The target is a DUF721 domain-containing protein from Porphyromonas, possibly just one domain of it. The site is a mostly helical surface with neighboring loops, mixing hydrophobic and charged side chains.

Target sequence: MKRYTSERVDALLNKMDDELPVLKAIKRQKALEEAWTKIPDKTLRQLEIKATINSDGVLILMCTSAVALDYVKRQRRFIEKFLFDFMLEWELSQIRMTLE

The binder is an antibody Fv, starting from: VH: EVQLVESGGGLVQPGGSLRLSCAASGFKFRRSYMNWVRQAPGKGLEWVGQILYKARGYTTHYAESVKGRFTISRDDSKNSLYLQMNSLKTEDTAVYYCARLLPFPDQGNYWGQGTTVTVSS VL: DIVMTQTPLSLSVTPGQPASISCKSSQSLLLSIDVNMLNWVLQKPGQSPQRLIYEASKRDSGVPDRFSGSGSGTDFTLKISRVEAEDVGVYYCMQGYDGYTFGQGTKLEIK

Computed backbone of the complex, before any changes:
Amino acid sequence: MKRYTSERVDALLNKMDDELPVLKAIKRQKALEEAWTKIPDKTLRQLEIKATINSDGVLILMCTSAVALDYVKRQRRFIEKFLFDFMLEWELSQIRMTLE
Amino acid sequence: EVQLVESGGGLVQPGGSLRLSCAASGFKFRRSYMNWVRQAPGKGLEWVGQILYKARGYTTHYAESVKGRFTISRDDSKNSLYLQMNSLKTEDTAVYYCARLLPFPDQGNYWGQGTTVTVSS
Amino acid sequence: DIVMTQTPLSLSVTPGQPASISCKSSQSLLLSIDVNMLNWVLQKPGQSPQRLIYEASKRDSGVPDRFSGSGSGTDFTLKISRVEAEDVGVYYCMQGYDGYTFGQGTKLEIK
Repeated sequence: MKRYTSERVDALLNKMDDELPVLKAIKRQKALEEAWTKIPDKTLRQLEIKATINSDGVLILMCTSAVALDYVKRQRRFIEKFLFDFMLEWELSQIRMTLE
Repeated sequence: EVQLVESGGGLVQPGGSLRLSCAASGFKFRRSYMNWVRQAPGKGLEWVGQILYKARGYTTHYAESVKGRFTISRDDSKNSLYLQMNSLKTEDTAVYYCARLLPFPDQGNYWGQGTTVTVSS
Repeated sequence: DIVMTQTPLSLSVTPGQPASISCKSSQSLLLSIDVNMLNWVLQKPGQSPQRLIYEASKRDSGVPDRFSGSGSGTDFTLKISRVEAEDVGVYYCMQGYDGYTFGQGTKLEIK
């Protein structure tokens, strides 16, 4: 029986995570949060926005105010280009924007 | 190692058709936007078009100079990109490159070595 | 299609001297407050193109700091502070705002 290190076990689990729906969703959400911190637009980074990705690859941006929603809607093309480019491995399909 | 290998170039008469192929390896092709770029002899680079991945509906976009004549397609099971060129003109004479182009950072821009298309009467 | 116009189209520079290339787009490339969808690409003789600058002013990995990009909206500039022999080739600006479009290219030569 071959003994694996904790780092090698982590690598195997990460591969398996890509196949399991729940674990894939968790990794996708983590990747989204990391990508959001790198958005060049300072205003977007400072807005109180709850961002999630559903099972169909739809990015859902839930804003806490109409002013935030208006700003986010005006930035739709930028958000789409930046995030979809940064998160190509996660096959994002579209963006939906709403009030909480 | 990333590789993009174009093939299918050759000599064709004006009004003819030709299909180019690009075999990809070393990256997750099925999750990439893919592009065709061409370079006429002694001229600059010209973007031809792009195709998005499955979740984006395989949507295609084309330069105005080729719209309606060229069709980009892909087969994700074969890691292959295609360019169908119809109603060819002498000004379509160029080296055609398969490319993965990203406008933001960083290590995702890959180019093939190109395949030559000559349209001559 | 967004038209990209470069000047000059040819540049002959003594080694160690600066070089400057201008690029003008037919419409604004500003996608967000400070994000311009403008790249600079170099095609060295016999090689595939390589990106030098993205977002108008950010150097790609491994690009020497003698290369700098500036500009916003419709007017952009690539500067090489001290031209070296390895810098010869054709420089293109490339917009990524709507599809892609290259400028005509600027051929840089050593005199």

Every structure and outcome here is a computational prediction, with nothing measured. Numbering is sequential along each chain. Binder residues are marked VH or VL, and unmarked residues belong to the target.

Q: VH Asp106, in CDR-H3, has no steady contact with the target. What does VH Asp106Pro do?

A: The calculation strongly favors it, making it the best design so far. The proline rests against Phe86, and contacts with Leu88, Tyr71 and Pro40 appear elsewhere, although a hydrogen bond to the Glu89 backbone goes. A nonpolar ring probably suits this aromatic neighbor better than a carboxylate does.

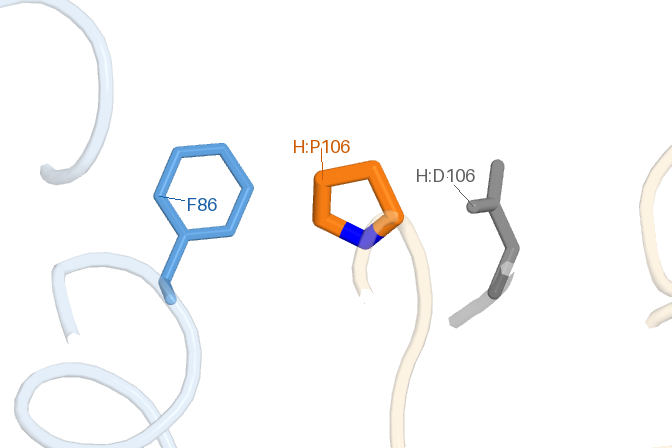
VH Asp106Pro beside Phe86, with the old side chain in gray, the new one in orange and the target in blue. Each close-up shows one of several predicted models, with close polar atoms joined by dashes; the discussion ignores those that don't recur across predictions.

Q: Nearby, VH Phe104 lies against Lys81 and Phe82. How does VH Phe104Tyr fare?

A: It is strongly disfavored. Tyrosine keeps the Phe82 contact but loses Lys81. Its added hydroxyl may be hard to accommodate where the ring meets the helix.

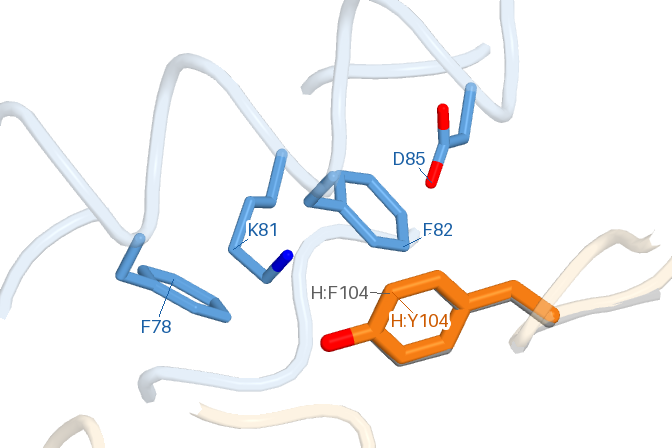
VH Phe104Tyr with Phe78, Lys81, Phe82 and Asp85, the old binder overlaid on the new pose.

Q: What if VH Phe104Lys replaces that same ring on Lys81 and Phe82 with a charged chain?

A: This too is strongly disfavored. Lysine touches Phe86 in place of both former partners, and VL Ser32 loses its hydrogen bond to Asp41. A flexible, positive side chain seems a poor substitute for a flat, nonpolar one beside Lys81.

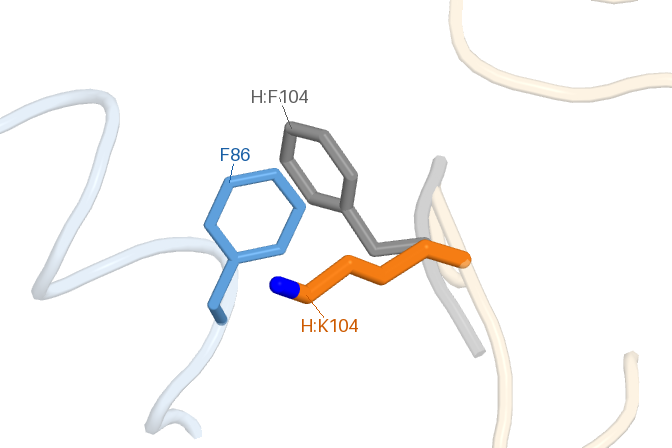
VH Phe104Lys with Phe86, the old binder overlaid on the new pose.

Q: In CDR-H2, VH Tyr53 contacts Glu91 and hydrogen-bonds to the Leu92 backbone. What comes of VH Tyr53Trp?

A: The calculation strongly disfavors it and gives no reliable pose, so new contacts cannot be read. The bulkier indole may be unable to reproduce tyrosine's fit and hydrogen bond.

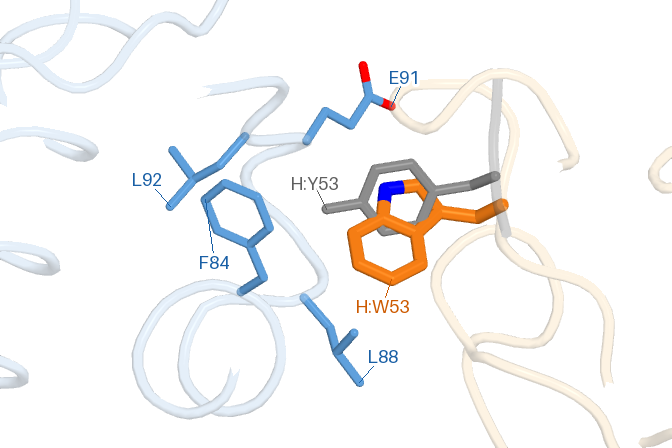
VH Tyr53Trp with Phe84, Leu88, Glu91 and Leu92.

Q: VH Arg31, in CDR-H1, lies along Glu89 and Glu91 and forms a salt bridge with the latter. What about VH Arg31Ser?

A: This variant is favored and becomes the best design so far. Serine still touches Glu91, while VH Tyr33 gains contact with Leu88 and VL Met37 with Lys81. A small residue may let its neighbors settle, outweighing the lost salt bridge.

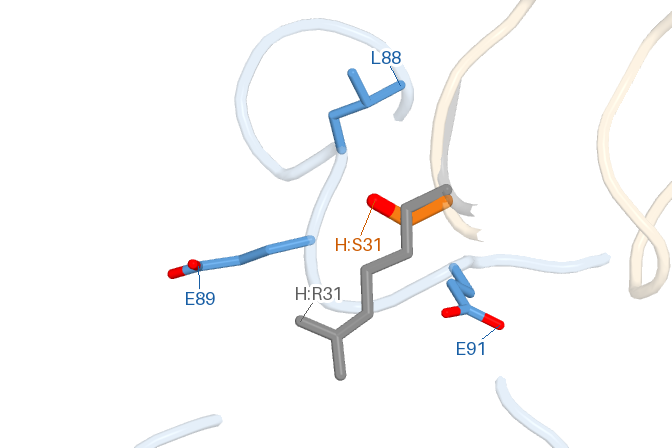
VH Arg31Ser near Leu88, Glu89 and Glu91.

Q: VH Tyr33, in the same loop, now sits against Leu88. How does VH Tyr33Phe compare?

A: It is disfavored by the calculation. The ring leaves Leu88 and only grazes Asp85, suggesting that the hydroxyl helps position it.

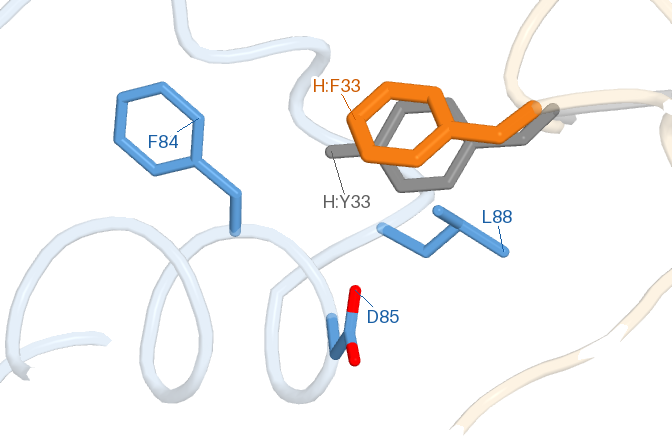
VH Tyr33Phe with Phe84, Asp85 and Leu88.

Q: VH Arg56, in CDR-H2, forms a salt bridge with Glu80 and contacts Phe84 and Ser93. VL Ser32, in CDR-L1, hydrogen-bonds to Asp41 and Gln75 and touches Phe78. What happens with VH Arg56Val + VL Ser32Tyr?

A: The pair is strongly disfavored, and its placement on the target is uncertain. Valine cannot make the salt bridge, and tyrosine may crowd the serine's polar niche, but their effects cannot be separated.

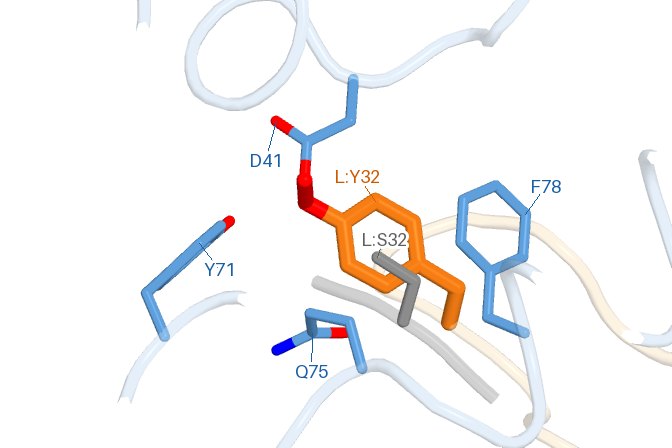
VL Ser32Tyr with Asp41, Tyr71, Gln75 and Phe78.

Q: VH Arg100, in CDR-H3, only brushes Leu88. Where does VH Arg100Asn land?

A: The calculation disfavors it. Asparagine makes no lasting target contact, and VL Ile33 loses Tyr71, though other residues pick up Leu88. These shifts offer no clear explanation.

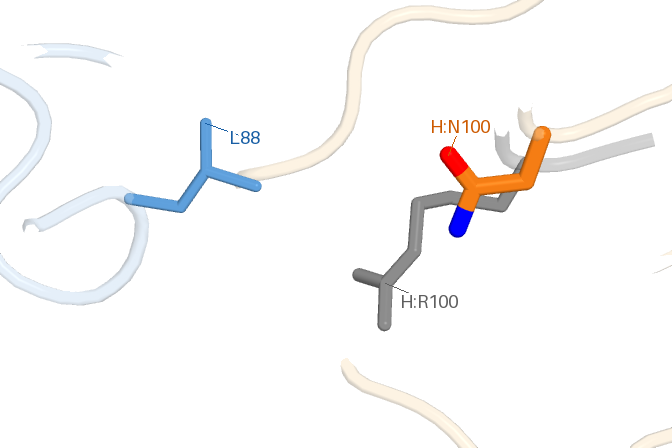
VH Arg100Asn near Leu88.

Q: VH Ser31 touches just Glu91. What does VH Ser31His bring?

A: A disfavored variant. Histidine reaches Glu89 and hydrogen-bonds to Glu91, while VL Met37 loses Lys81. As with arginine, a larger residue here may gain local contacts at the expense of the overall fit.

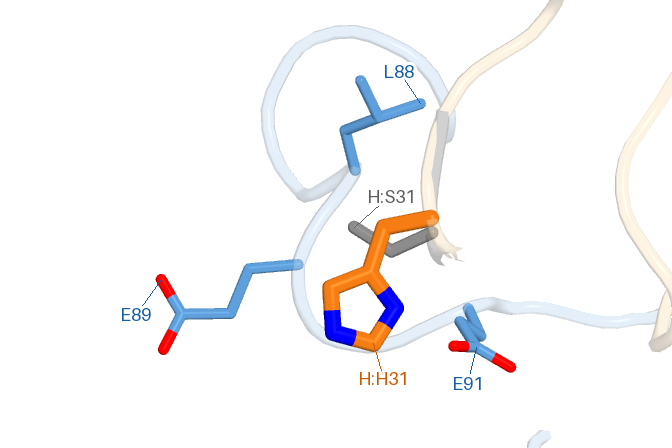
VH Ser31His with Leu88, Glu89 and Glu91.

Q: VH Arg56 pairs with Glu80 and lies across Phe84 and Ser93. How does VH Arg56Asn do?

A: It is strongly disfavored. Asparagine retains only a faint contact with Ser93, probably because it lacks both the charge for Glu80 and the length for Phe84.

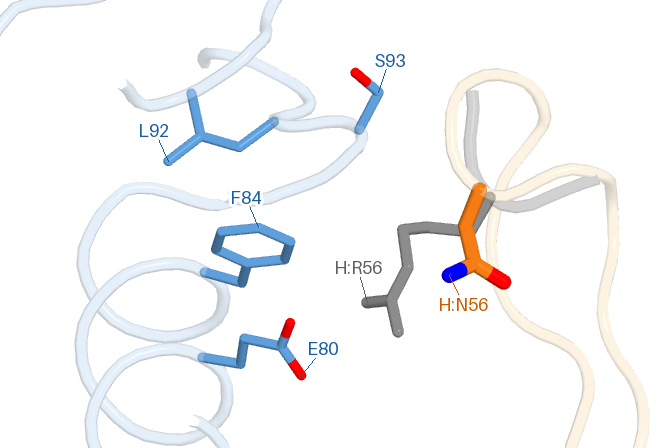
VH Arg56Asn with Glu80, Phe84, Leu92 and Ser93.

Q: VH Tyr53 meets Glu91 and the Leu92 backbone, and its CDR-H2 neighbor VH Ala55 touches Glu91 and Ser93. What about VH Tyr53Val + VH Ala55Arg?

A: The calculation disfavors the combination. Valine has no steady partner, while arginine contacts Asp56 and Glu91 and hydrogen-bonds to the backbone of the target's Ser55. These gains may not repay the loss of tyrosine's contacts, though neither mutation is tested alone.

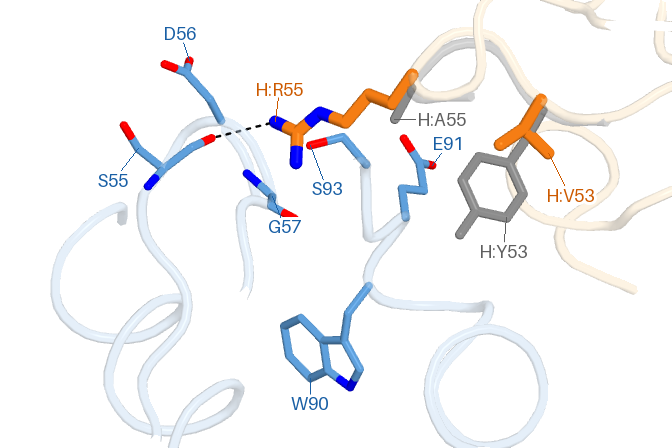
VH Tyr53Val + VH Ala55Arg near the target's Ser55, Asp56, Glu91 and Ser93, the old binder overlaid on the new pose.

Q: In CDR-H3, VH Leu102 rests on Asp85. What is the effect of VH Leu102Tyr?

A: The calculation is about neutral, so leucine stays. Tyrosine touches both Asp85 and Leu88, and hydrogen bonds to the target backbone form elsewhere, but VH Tyr33 loses Leu88 and VL Met37 loses Lys81. Gains and losses plausibly cancel.

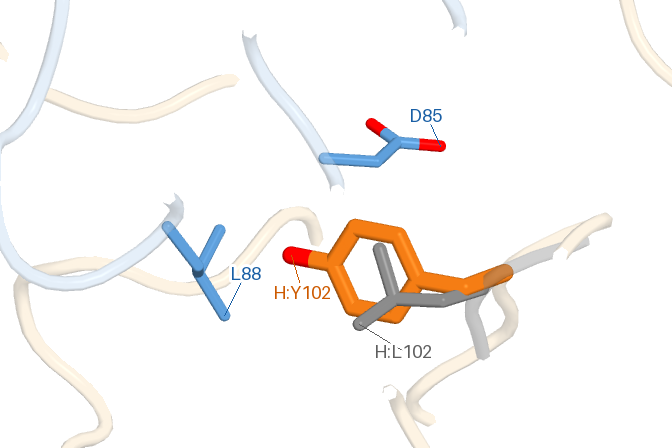
VH Leu102Tyr beside Asp85 and Leu88.

Q: How does VH Arg56Tyr fare, putting a ring where arginine meets Glu80, Phe84 and Ser93?

A: It is strongly disfavored, and no dependable pose emerges. Together with the asparagine result, this suggests that the position needs positive charge as well as reach.

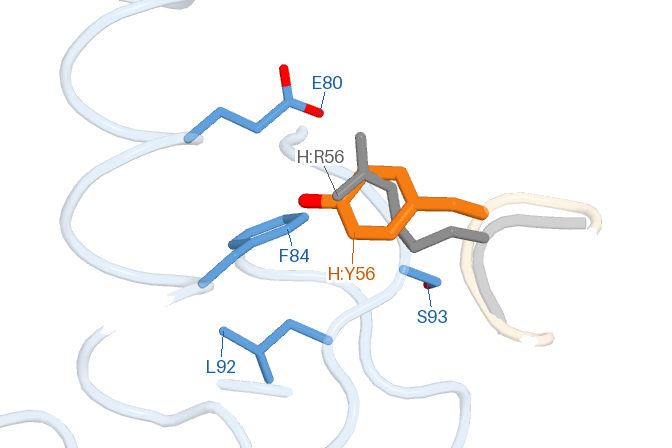
VH Arg56Tyr overlaid on the earlier design's pose, with Glu80, Phe84, Leu92 and Ser93.

Q: With VH Ser31 in place, VH Phe104 contacts Phe82. What does VH Phe104Tyr do in this setting?

A: Again the calculation disfavors it, though less severely. Tyrosine keeps Phe82, while VL Met37 loses Lys81. The local contacts explain little, but a cost for burying the hydroxyl would fit both results.

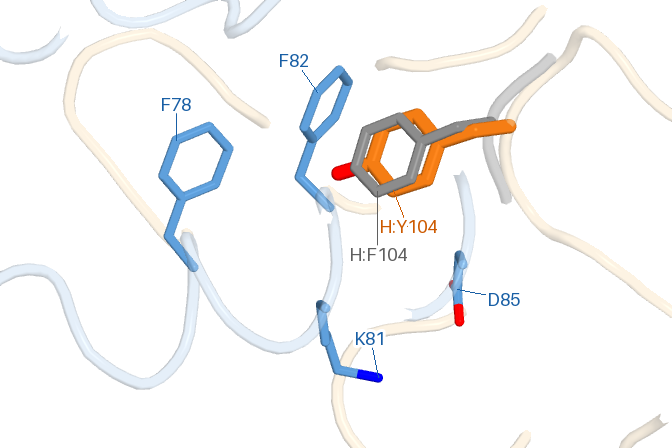
VH Phe104Tyr with Phe78, Lys81, Phe82 and Asp85.

Q: VH Tyr33 leans on Leu88, and VH Tyr53 engages Glu91 and the Leu92 backbone. What follows from VH Tyr33Asp + VH Tyr53His?

A: The variant is disfavored. Histidine preserves both of its predecessor's contacts, whereas aspartate gives up Leu88 and sits close to Asp85. Repulsion between the acids is a plausible cause, although the pair does not isolate it.

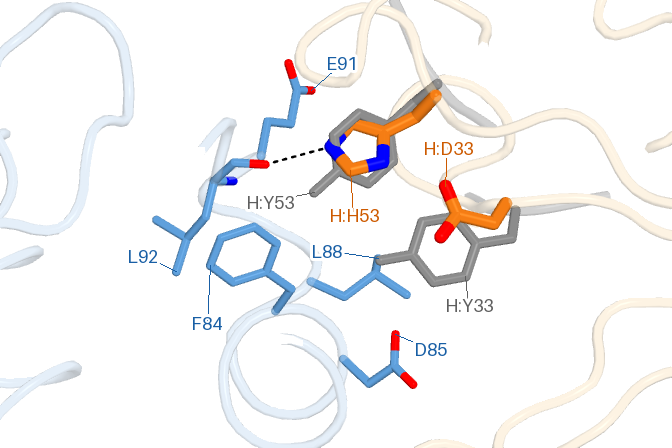
VH Tyr33Asp + VH Tyr53His with Asp85, Leu88, Glu91 and Leu92.

Q: VH Pro103, in CDR-H3, skims Asp85. VL Tyr97, in CDR-L3, lies against Arg77 and hydrogen-bonds to it through both backbone and side chain. What does VH Pro103Asn + VL Tyr97Arg give?

A: The calculation favors it, and it becomes the best design so far. The backbones of VH Asn103 and VH Phe104 both hydrogen-bond to Asp85. VL Arg97 keeps the backbone bond to Arg77 but brings like charges together. Replacing proline frees a backbone NH, which may explain the gain, yet the credit belongs to the pair.

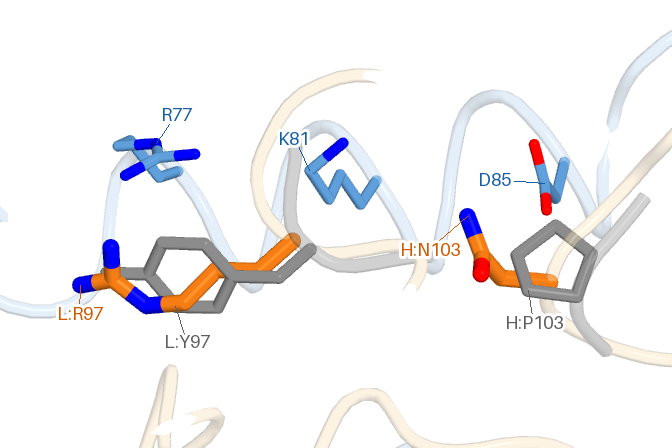
VH Pro103Asn + VL Tyr97Arg with Arg77, Lys81 and Asp85.

Q: VH Ser31 still touches Glu91, and VH Tyr33 touches Leu88. How does VH Ser31Asn + VH Tyr33Phe turn out?

A: It is strongly disfavored. Asparagine keeps Glu91, but phenylalanine shifts to Phe84, and VH Arg100 and VH Leu102 also lose Leu88. Poorer packing around Leu88 would fit the earlier VH Tyr33Phe result, though asparagine may contribute.

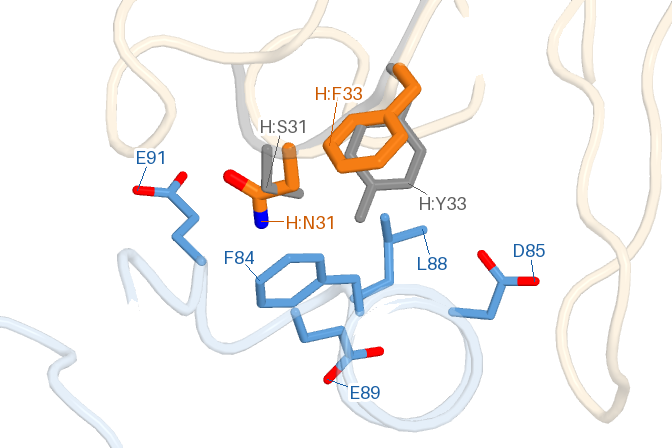
VH Ser31Asn + VH Tyr33Phe with Phe84, Leu88, Glu89 and Glu91.

The best design overall carries VH Arg31Ser + VH Pro103Asn + VH Asp106Pro + VL Tyr97Arg. The calculation strongly favors it over the start, and its interface is predicted with confidence.

Final sequence: VH: EVQLVESGGGLVQPGGSLRLSCAASGFKFRSSYMNWVRQAPGKGLEWVGQILYKARGYTTHYAESVKGRFTISRDDSKNSLYLQMNSLKTEDTAVYYCARLLNFPPQGNYWGQGTTVTVSS VL: DIVMTQTPLSLSVTPGQPASISCKSSQSLLLSIDVNMLNWVLQKPGQSPQRLIYEASKRDSGVPDRFSGSGSGTDFTLKISRVEAEDVGVYYCMQGRDGYTFGQGTKLEIK

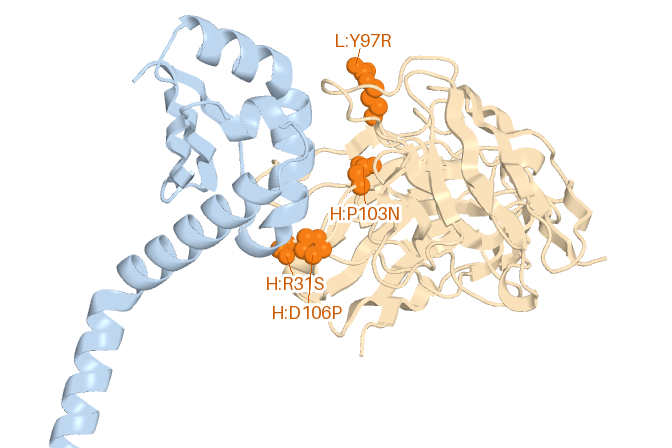
The final complex, with the target in pale blue, the binder in pale orange and side chains that differ from the start as orange spheres.

For this target, the predictions favor nonpolar rings against the helix, with VH Phe104 on Phe82 and VH Pro106 on Phe86. They also favor a long, positive side chain at VH 56 for Glu80, a small serine at VH 31, and tyrosines at VH 33 and VH 53 for Leu88 and the Leu92 backbone, respectively. VH Asn103 and VL Arg97 are favored together, with backbone hydrogen bonds to Asp85 and Arg77. In the modelled interface, VL Leu31 and VL Val35 cover Phe78, while VL Ser32 bonds to Asp41 and Gln75.

The predictions argue against a hydroxyl or positive charge at VH 104, neutral replacements at VH 56, tryptophan at VH 53, asparagine at VH 100 and phenylalanine at VH 33. An acid facing Asp85 is probably best avoided too. Extra contacts alone are a poor guide: at VH 31, serine is favored over larger residues that touch more of the target.